Target, prefoldin subunit 4 from Sarcocystidae (possibly a single domain of it): MDVDVTEEAQKRICRFSSLNHTFVDLESRIEKLSDDIRTLRDAQEEVMIAINPEDVMLKVGECFAAVDTETAEEVLERQLAEKQKLLGDCKEQLEATKTEMTELKAKLYGEFGDRINLDK

Starting binder, a 92-residue miniprotein: SRVLSREELLEELAKAVVEAARRARREGREYPTLSDVRRVMRERLPEDMREQLEELIKLHFEVEPLSGGEYLLTFRDPEDQRRFEELVRRYQ

Predicted starting complex, target first:
């Protein structure tokens, strides 16, 4: 720390650091969910055009049972909806995190100017 | 009608799958279909249990892409999948 800071300023700096960790975690989760959603949408499209009933199998020990297209579509639709909801929730949390980080950054730079560096 | 435990649901599903597989083999088919499994369930289980098993299939399975372009329907929870496979082996 290049400046002499109060206890309140130290708390804000610690909060900003914690939020930055949260921000990075949320970005990682959003990327993973987006990838999952893309994979599931690809699977959904393949099931919709499949002629071969063996495209989706239920695991049964060391063998499989063929799953009807309607059941596969229902499972995929539910799974996709759940992932999309989680993605939306993560994006809302990311925006809230960004907003608080921006507010903290403005307060700290307002008080200390260029004597402090919060960019990471 | 009572709510079955997850273990009871897995056990009843395993029994139905094993019987469906036996029927498929007798008919010269390599694999049963989920329709075969549902037929066994209709023969052996009351409607309220069948509904709970259908919910298990719809709510607790996930599509898992495999290398090579195939898809697998497995339990969302790996412990459920492991237990299910043990039960299938027991009833074979």
């Amino acid at each position: 720390m290049d400046v002499d800071v109060t206890e309140e300023a130290q708390k804000r700096i610690c909060r900003f650091s914690s939020l930055n960790h949260t921000f990075v975690d949320l970005e990682s989760r959003i990327e993973k969910l987006s990838d999952d959603i893309r994979t599931l949408r690809d699977a959904q499209e393949e099931v919709m055009i499949a002629i071969n009933p063996e495209d989706v199998m239920l695991k049964v020990g060391e063998c499989f049972a063929a799953v009807d297209t309607e059941t596969a579509e229902e499972v995929l639709e539910r799974q996709l909806a759940e992932k999309q909801k989680l993605l939306g929730d993560c994006k809302e949390q990311l925006e809230a995190t960004k907003t608080e980080m921006t507010e903290l950054k403005a307060k700290l730079y307002g008080e200390f100017g260029d004597r402090i560096n919060l960019d990471k | 009608s009572r709510v079955l435990s997850r273990e009871e649901l897995l056990e009843e599903l395993a029994k139905a799958v094993v019987e469906a597989a036996r029927r498929a083999r007798r008919e010269g088919r390599e694999y049963p279909t989920l329709s075969d499994v549902r037929r066994v369930m209709r023969e052996r289980l009351p409607e309220d249990m069948r509904e709970q098993l259908e919910e298990l299939i719809k709510l607790h399975f996930e599509v898992e892409p495999l290398s090579g372009g195939e898809y697998l329907l497995t339990f969302r929870d790996p412990e459920d999948q492991r237990r299910f496979e043990e039960l299938v082996r027991r009833y074979q």

The site combines two target strands, V56–V60 and C63–A66, with the helical stretches T39–V47 and T71–E82. The binder's second strand pairs with the target backbone around M57, and its residues 32 and 34 hydrogen-bond to target A66. Salt bridges surround these contacts.

All structures and binding effects here are computed, and none is measured. Each trial makes substitutions in the incumbent, the best binder so far.

## Trial 1: positions 62 and 70

The first change is E62→N/E70→R. Binder E62, in the first strand, packs against target Q79, while E70, in the second, only grazes target D55. In terms of predicted binding, the pair is an improvement, and it becomes the incumbent.

N62 keeps Q79 and adds a hydrogen bond to target R78, and binder V63 gains target V75. R70 remains peripheral. The new bond may help, as may shedding negative charge near an acidic target, but the substitutions cannot be credited separately.

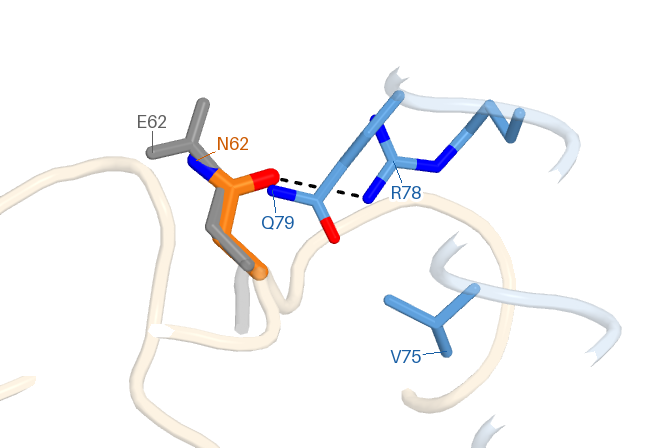
E62→N beside target V75, R78 and Q79, with the old side chain gray, the new one orange and target residues blue. Here and below, any dashes link polar atoms that lie close in one sampled model; the description keeps to bonds found in a majority of the models.

## Trial 2: position 73

L73→D alters a second-strand residue that pairs with target M57 and packs against L58, V67 and V75. The substitution sharply lowers predicted affinity.

No reliable bound structure emerges. Burying a carboxylate among hydrophobic side chains is probably too costly.

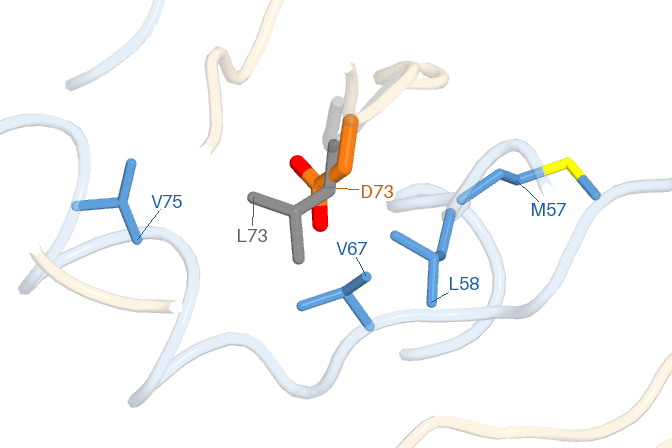
L73→D with target M57, L58, V67 and V75.

## Trial 3: positions 71 and 73

Y71→N/L73→W revisits that leucine and adds Y71, which touches target A43, E46 and V56 and pairs with the backbone of D55 and M57. What the pair does, in the model, is greatly reduce binding.

The binder cannot be placed with confidence. Tryptophan may overfill the leucine's space, or asparagine may lose the ring's packing.

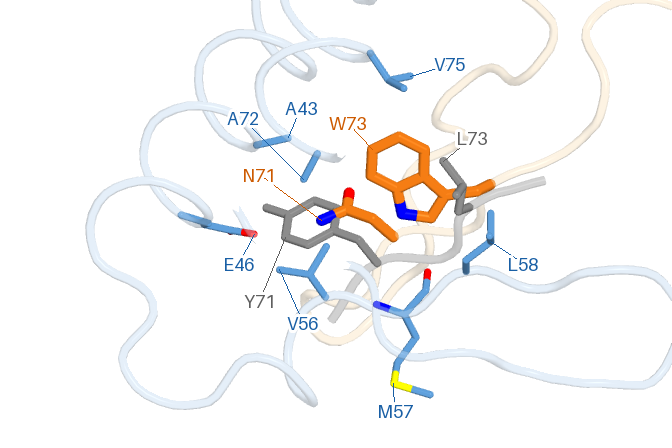
Y71→N/L73→W with target residues including E46, V56, L58 and V75.

## Trial 4: positions 57 and 76

In I57→K/R76→K, helical I57 lightly brushes target T71 and V75, while loop residue R76 lies against target R78 and forms a salt bridge with E82. Our model suggests that the pair severely hinders recognition.

The docking is uncertain. K76 retains the positive charge, so a new charge at hydrophobic position 57 is a plausible culprit, though neither is tested alone.

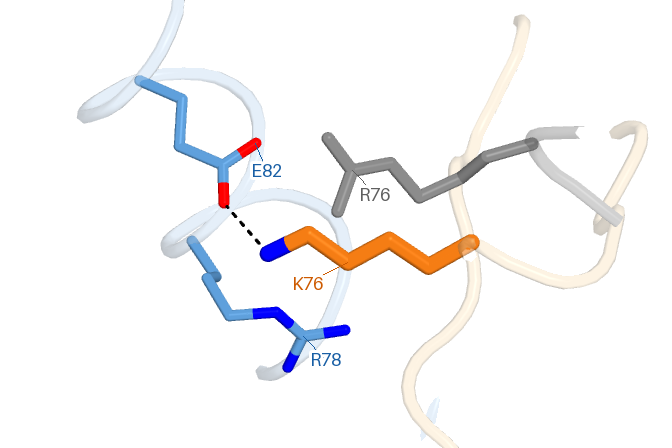
R76→K with target R78 and E82.

## Trial 5: positions 33 and 38

T33→I/R38→Y changes a loop threonine at the fringe of target A66 and a second-helix arginine that forms a salt bridge with target D68 and a hydrogen bond to T71. With both applied, binding is expected to be much reduced.

No dependable complex results. Tyrosine cannot make the salt bridge, but this trial cannot assign blame.

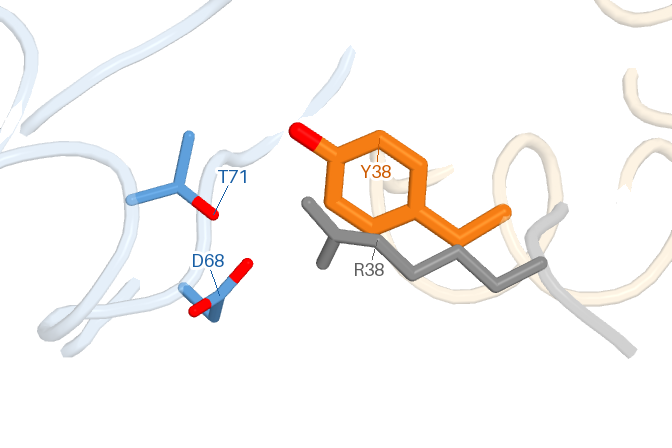
R38→Y with target D68 and T71.

## Trial 6: position 33

T33→I now appears alone, at the residue that skims target A66. For predicted binding, it is a large step backward.

The binding mode is again unresolved, so this substitution could account for trial 5 by itself. Its faint contact does not explain the loss. Perhaps threonine shapes the loop between P32 and L34, which both bond to the target backbone.

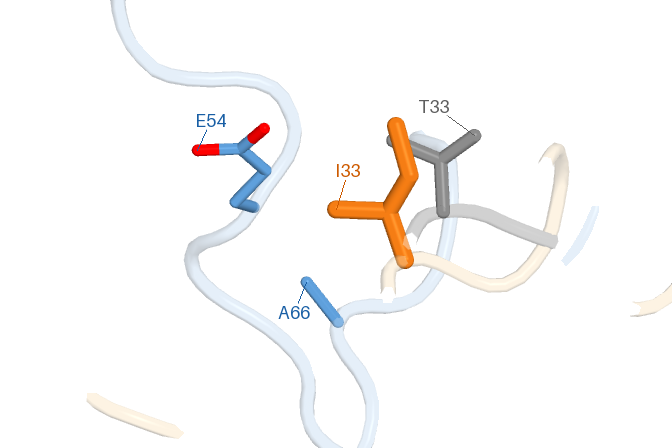
T33→I with target E54 and A66.

## Trial 7: position 32

P32→V replaces the loop proline that rests on target A65 and shares a backbone hydrogen bond with A66. Computed affinity falls steeply.

The model settles on no convincing arrangement. Proline restricts backbone rotation and may hold this loop ready to bind.

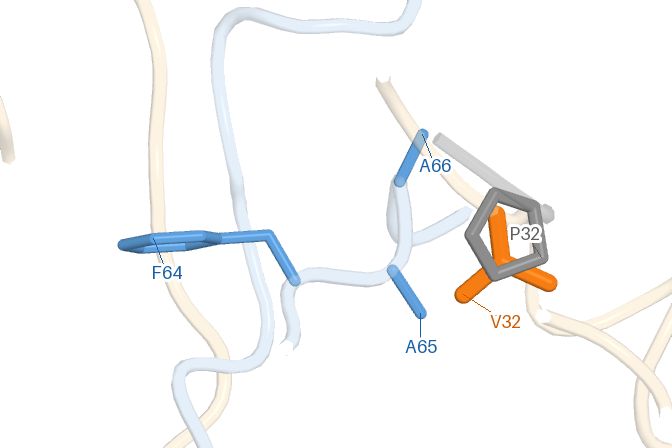
P32→V laid onto the earlier design's pose, with target F64, A65 and A66.

## Trial 8: positions 38 and 76

R38→S/R76→Q replaces the arginines that form salt bridges with target D68 and E82, respectively. The predicted effect is a major reduction in binding.

There is no trustworthy structure to inspect. Losing both charge pairs is a likely cause, in unknown shares.

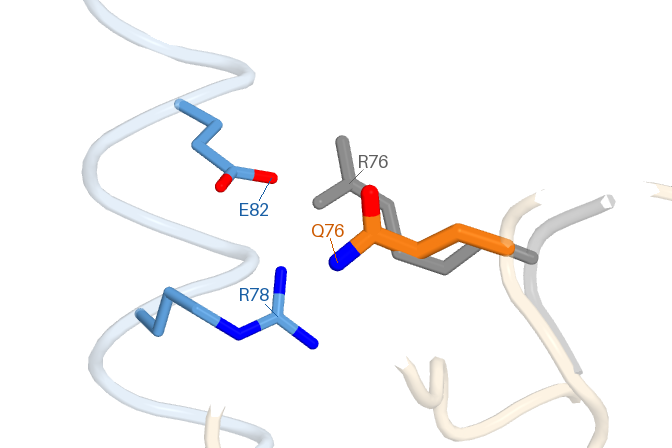
R76→Q with target R78 and E82.

## Trial 9: positions 58 and 70

K58→E/R70→V involves third-helix K58, which forms a salt bridge with target E74 and a backbone hydrogen bond to R78, and R70, at the edge of target D55. The model suggests that recognition suffers badly.

Placement is unreliable. A glutamate facing E74 would turn attraction into repulsion, although V70 may also contribute.

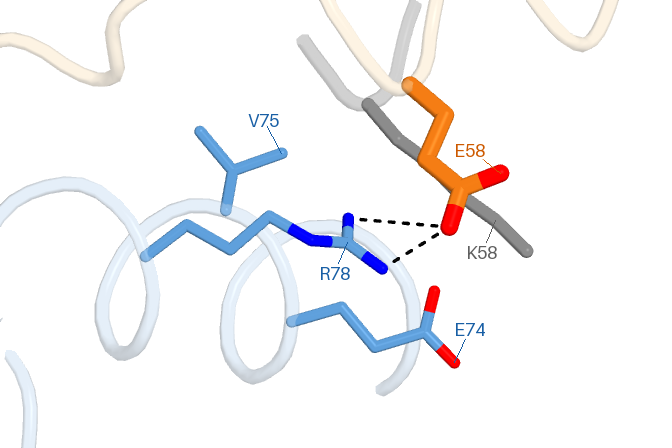
K58→E with target E74, V75 and R78.

## Trial 10: position 61

F61→M changes a first-strand residue that packs on target L58 and hydrogen-bonds through its backbone to R78. With it applied, predicted binding is enhanced, and M61 joins the incumbent.

The partners stay the same, so they do not explain the gain. Flexible methionine may simply fit against L58 better than a rigid ring.

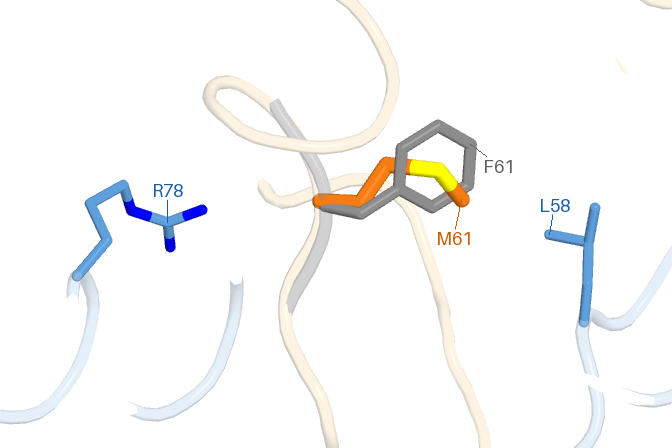
F61→M with target L58 and R78.

## Trial 11: position 85

E85→Y replaces a fourth-helix glutamate that forms a salt bridge with target K59 and lies against G61. In terms of modelled binding, it is a step backward.

Y85 keeps G61 but loses the bridge. Elsewhere, binder L34 leaves target T71 and R76 gains packing on target R78. Either the lost charge or the added bulk could be responsible.

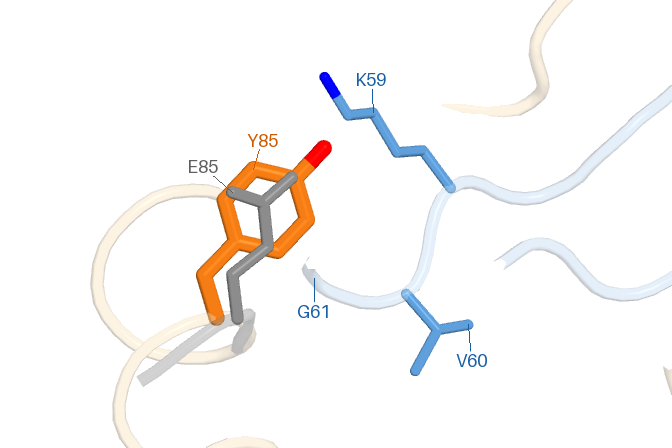
E85→Y with target K59, V60 and G61.

## Trial 12: positions 71 and 84

Y71→H/F84→N changes the tyrosine against target A43, E46 and V56 and a fourth-helix phenylalanine against target V60. The pair raises predicted affinity and is carried forward.

H71 loses A43 but retains V56, the E46 hydrogen bond and the strand pairing. N84 still touches V60 and adds a hydrogen bond to the target backbone at G61. Binder V17, L72 and V88 gain target C63, K59 and G61, respectively. A closer fit around this target turn may be the benefit, though neither substitution is isolated.

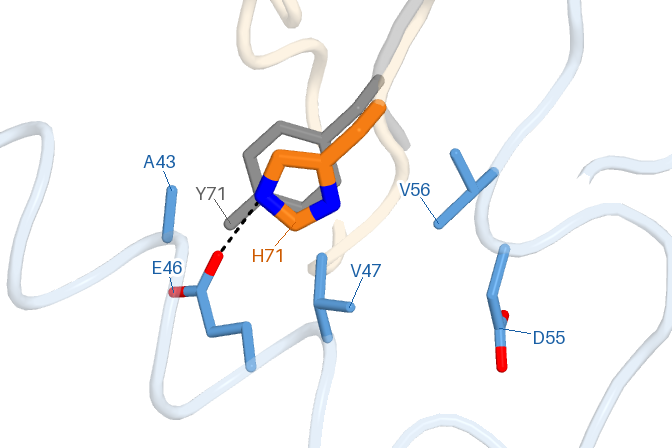
Y71→H with target A43, E46, V47, D55 and V56.

## Trial 13: position 31

Y31→W enlarges a loop residue lying on target M57 and F64. What this does, by prediction, is leave binding about as it was, so the incumbent stands.

W31 keeps both partners and packs against and hydrogen-bonds to target E54, while binder H71 reaches target A43. Extra contacts evidently need not improve a design.

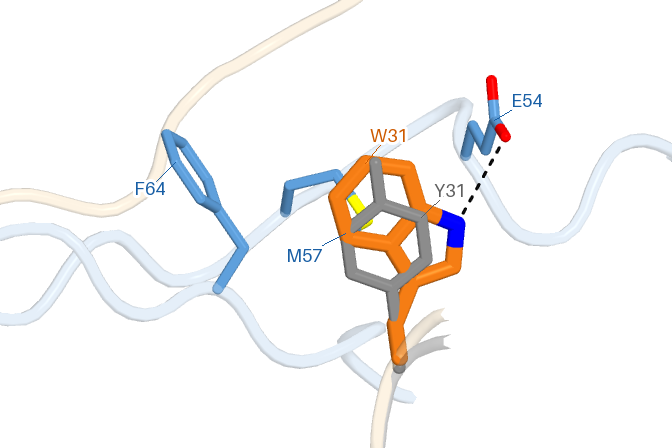
Y31→W with target E54, M57 and F64.

## Trial 14: positions 13 and 62

In L13→W/N62→I, first-helix L13 packs on target V60, and N62 touches target Q79 and hydrogen-bonds to R78. Our model suggests that the pair hinders recognition.

W13 contacts target L58 instead, and I62 keeps only Q79. Binder Y31 gains target E54 and A66, but V17, K58 and M61 lose packing on target V60, E74 and L58, respectively. Tryptophan may crowd its neighbors, and isoleucine cannot supply the polar bond.

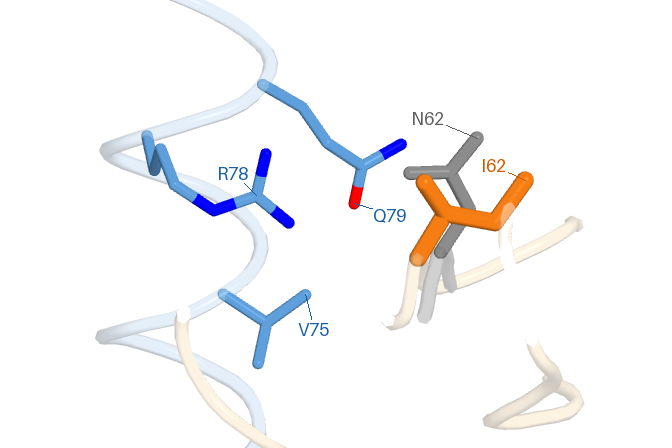
N62→I with target V75, R78 and Q79.

## Trial 15: position 38

R38→L alone replaces the arginine bonded to target D68 and T71. With it applied, binding is expected to be reduced.

L38 finds no lasting partner, and binder H71 reaching target A43 does not compensate. This is the clearest evidence that arginine's charge and reach matter here.

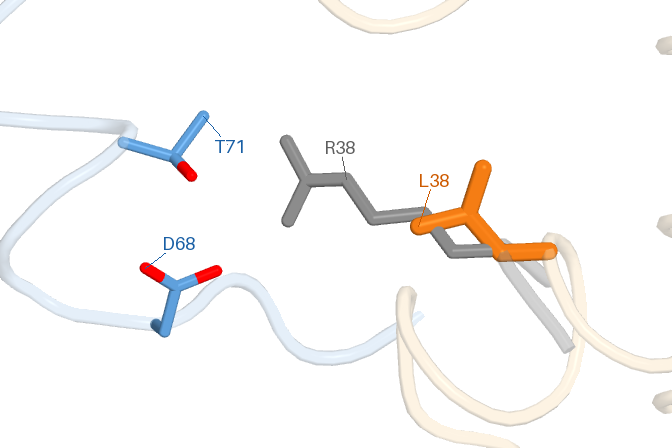
R38→L with target D68 and T71.

## Trial 16: positions 31 and 92

Y31→I/Q92→N changes the tyrosine on target M57 and F64 and the terminal glutamine that brushes target E62 and C63. For predicted binding, this is neither a clear gain nor a loss, and it is not adopted.

I31 keeps only M57, and N92 grazes C63. Binder R70 settles on target D55, while H71 trades target V56 for A43. Position 31 appears not to need a ring.

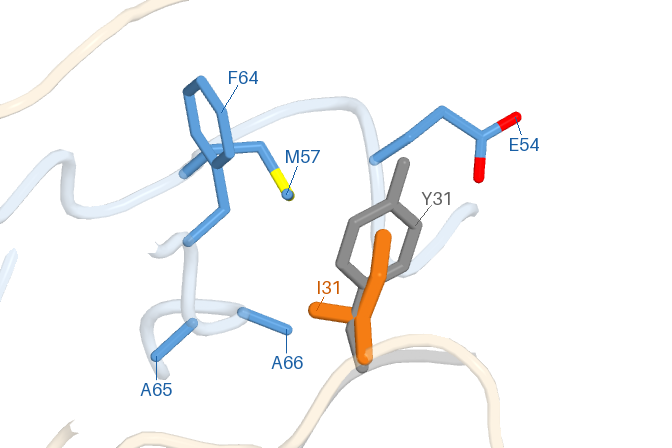
Y31→I with target E54, M57, F64, A65 and A66.

## Trial 17: position 85

E85→G removes the side chain that bridges to target K59 and touches G61. Computed affinity is essentially unchanged, and the incumbent keeps E85.

G85 hardly meets G61, binder N84 loses target V60, and H71 gains target A43. The salt bridge seems dispensable, which points to bulk as the problem in trial 11, although the surrounding design has since changed.

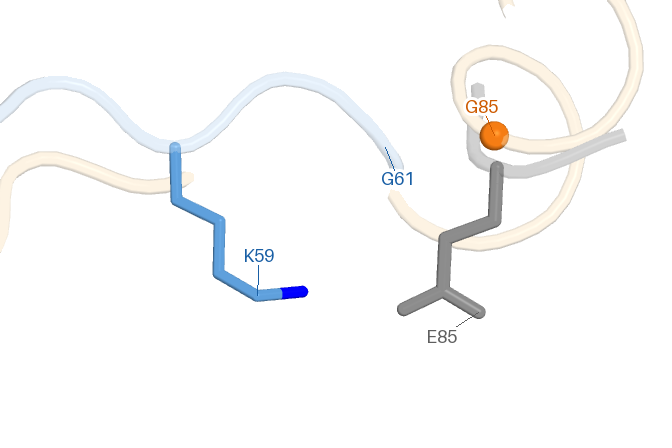
E85→G with target K59 and G61.

## Trial 18: positions 18 and 32

V18→A/P32→V changes a first-helix valine just reaching target C63 and the proline now on target F64, A65 and A66. The predicted effect is reduced binding.

A18 makes no stable contact. V32 keeps A65 and the A66 backbone bond, but it and Y31 lose F64. Binder Y31 gains target P53, T74 leaves target K59, and E30 is no longer near the like-charged target E54. The loss is milder than in trial 7, in a different background, and both results fit a loop that prefers proline.

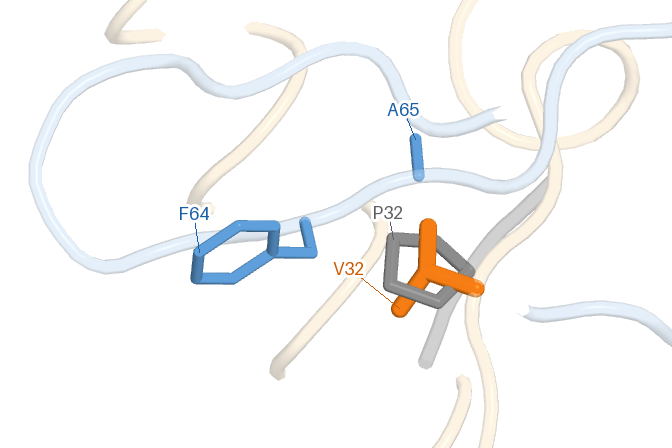
P32→V with target F64 and A65.

## What this target wants

The best design comes from trial 12 and carries F61→M/E62→N/E70→R/Y71→H/F84→N. Its modelled interface is confident, and its predicted binding is far better than the start's.

Final binder: SRVLSREELLEELAKAVVEAARRARREGREYPTLSDVRRVMRERLPEDMREQLEELIKLHMNVEPLSGGRHLLTFRDPEDQRRNEELVRRYQ

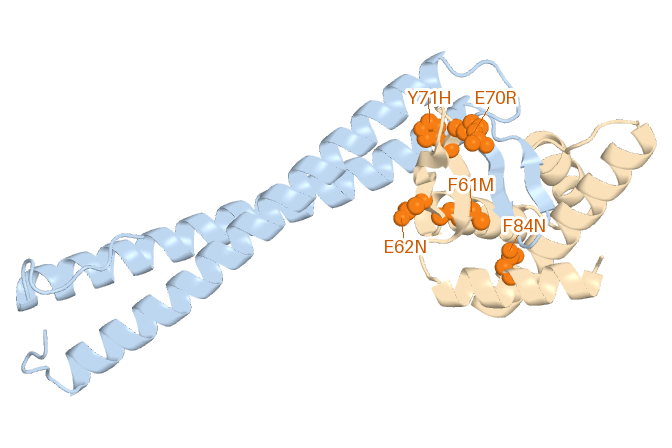
The final complex, with the target pale blue, the binder pale orange and side chains that differ from the start as orange spheres.

The predictions favor keeping the backbone pairing of binder residues 71 and 73 with the target strand, and the P32–T33–L34 loop against target A66. Hydrophobic side chains suit the center: leucine at 73 against target L58, V67 and V75, and methionine over phenylalanine at 61.

Around that center, they favor arginine at 38 facing target D68. K58 and R76, facing target E74 and E82, also look worth keeping, though they are only tested in pairs. N62, R70, H71 and N84 likewise arrive in pairs, with N62, H71 and N84 offering hydrogen bonds to target R78, E46 and G61.

Position 31 tolerates varied hydrophobic side chains, and 85 can do without its charge. The predictions argue against aspartate at 73, isoleucine at 33, valine at 32, leucine at 38 and tyrosine at 85, and more tentatively against a charge at 57, an acid at 58 or tryptophan at 13 or 73.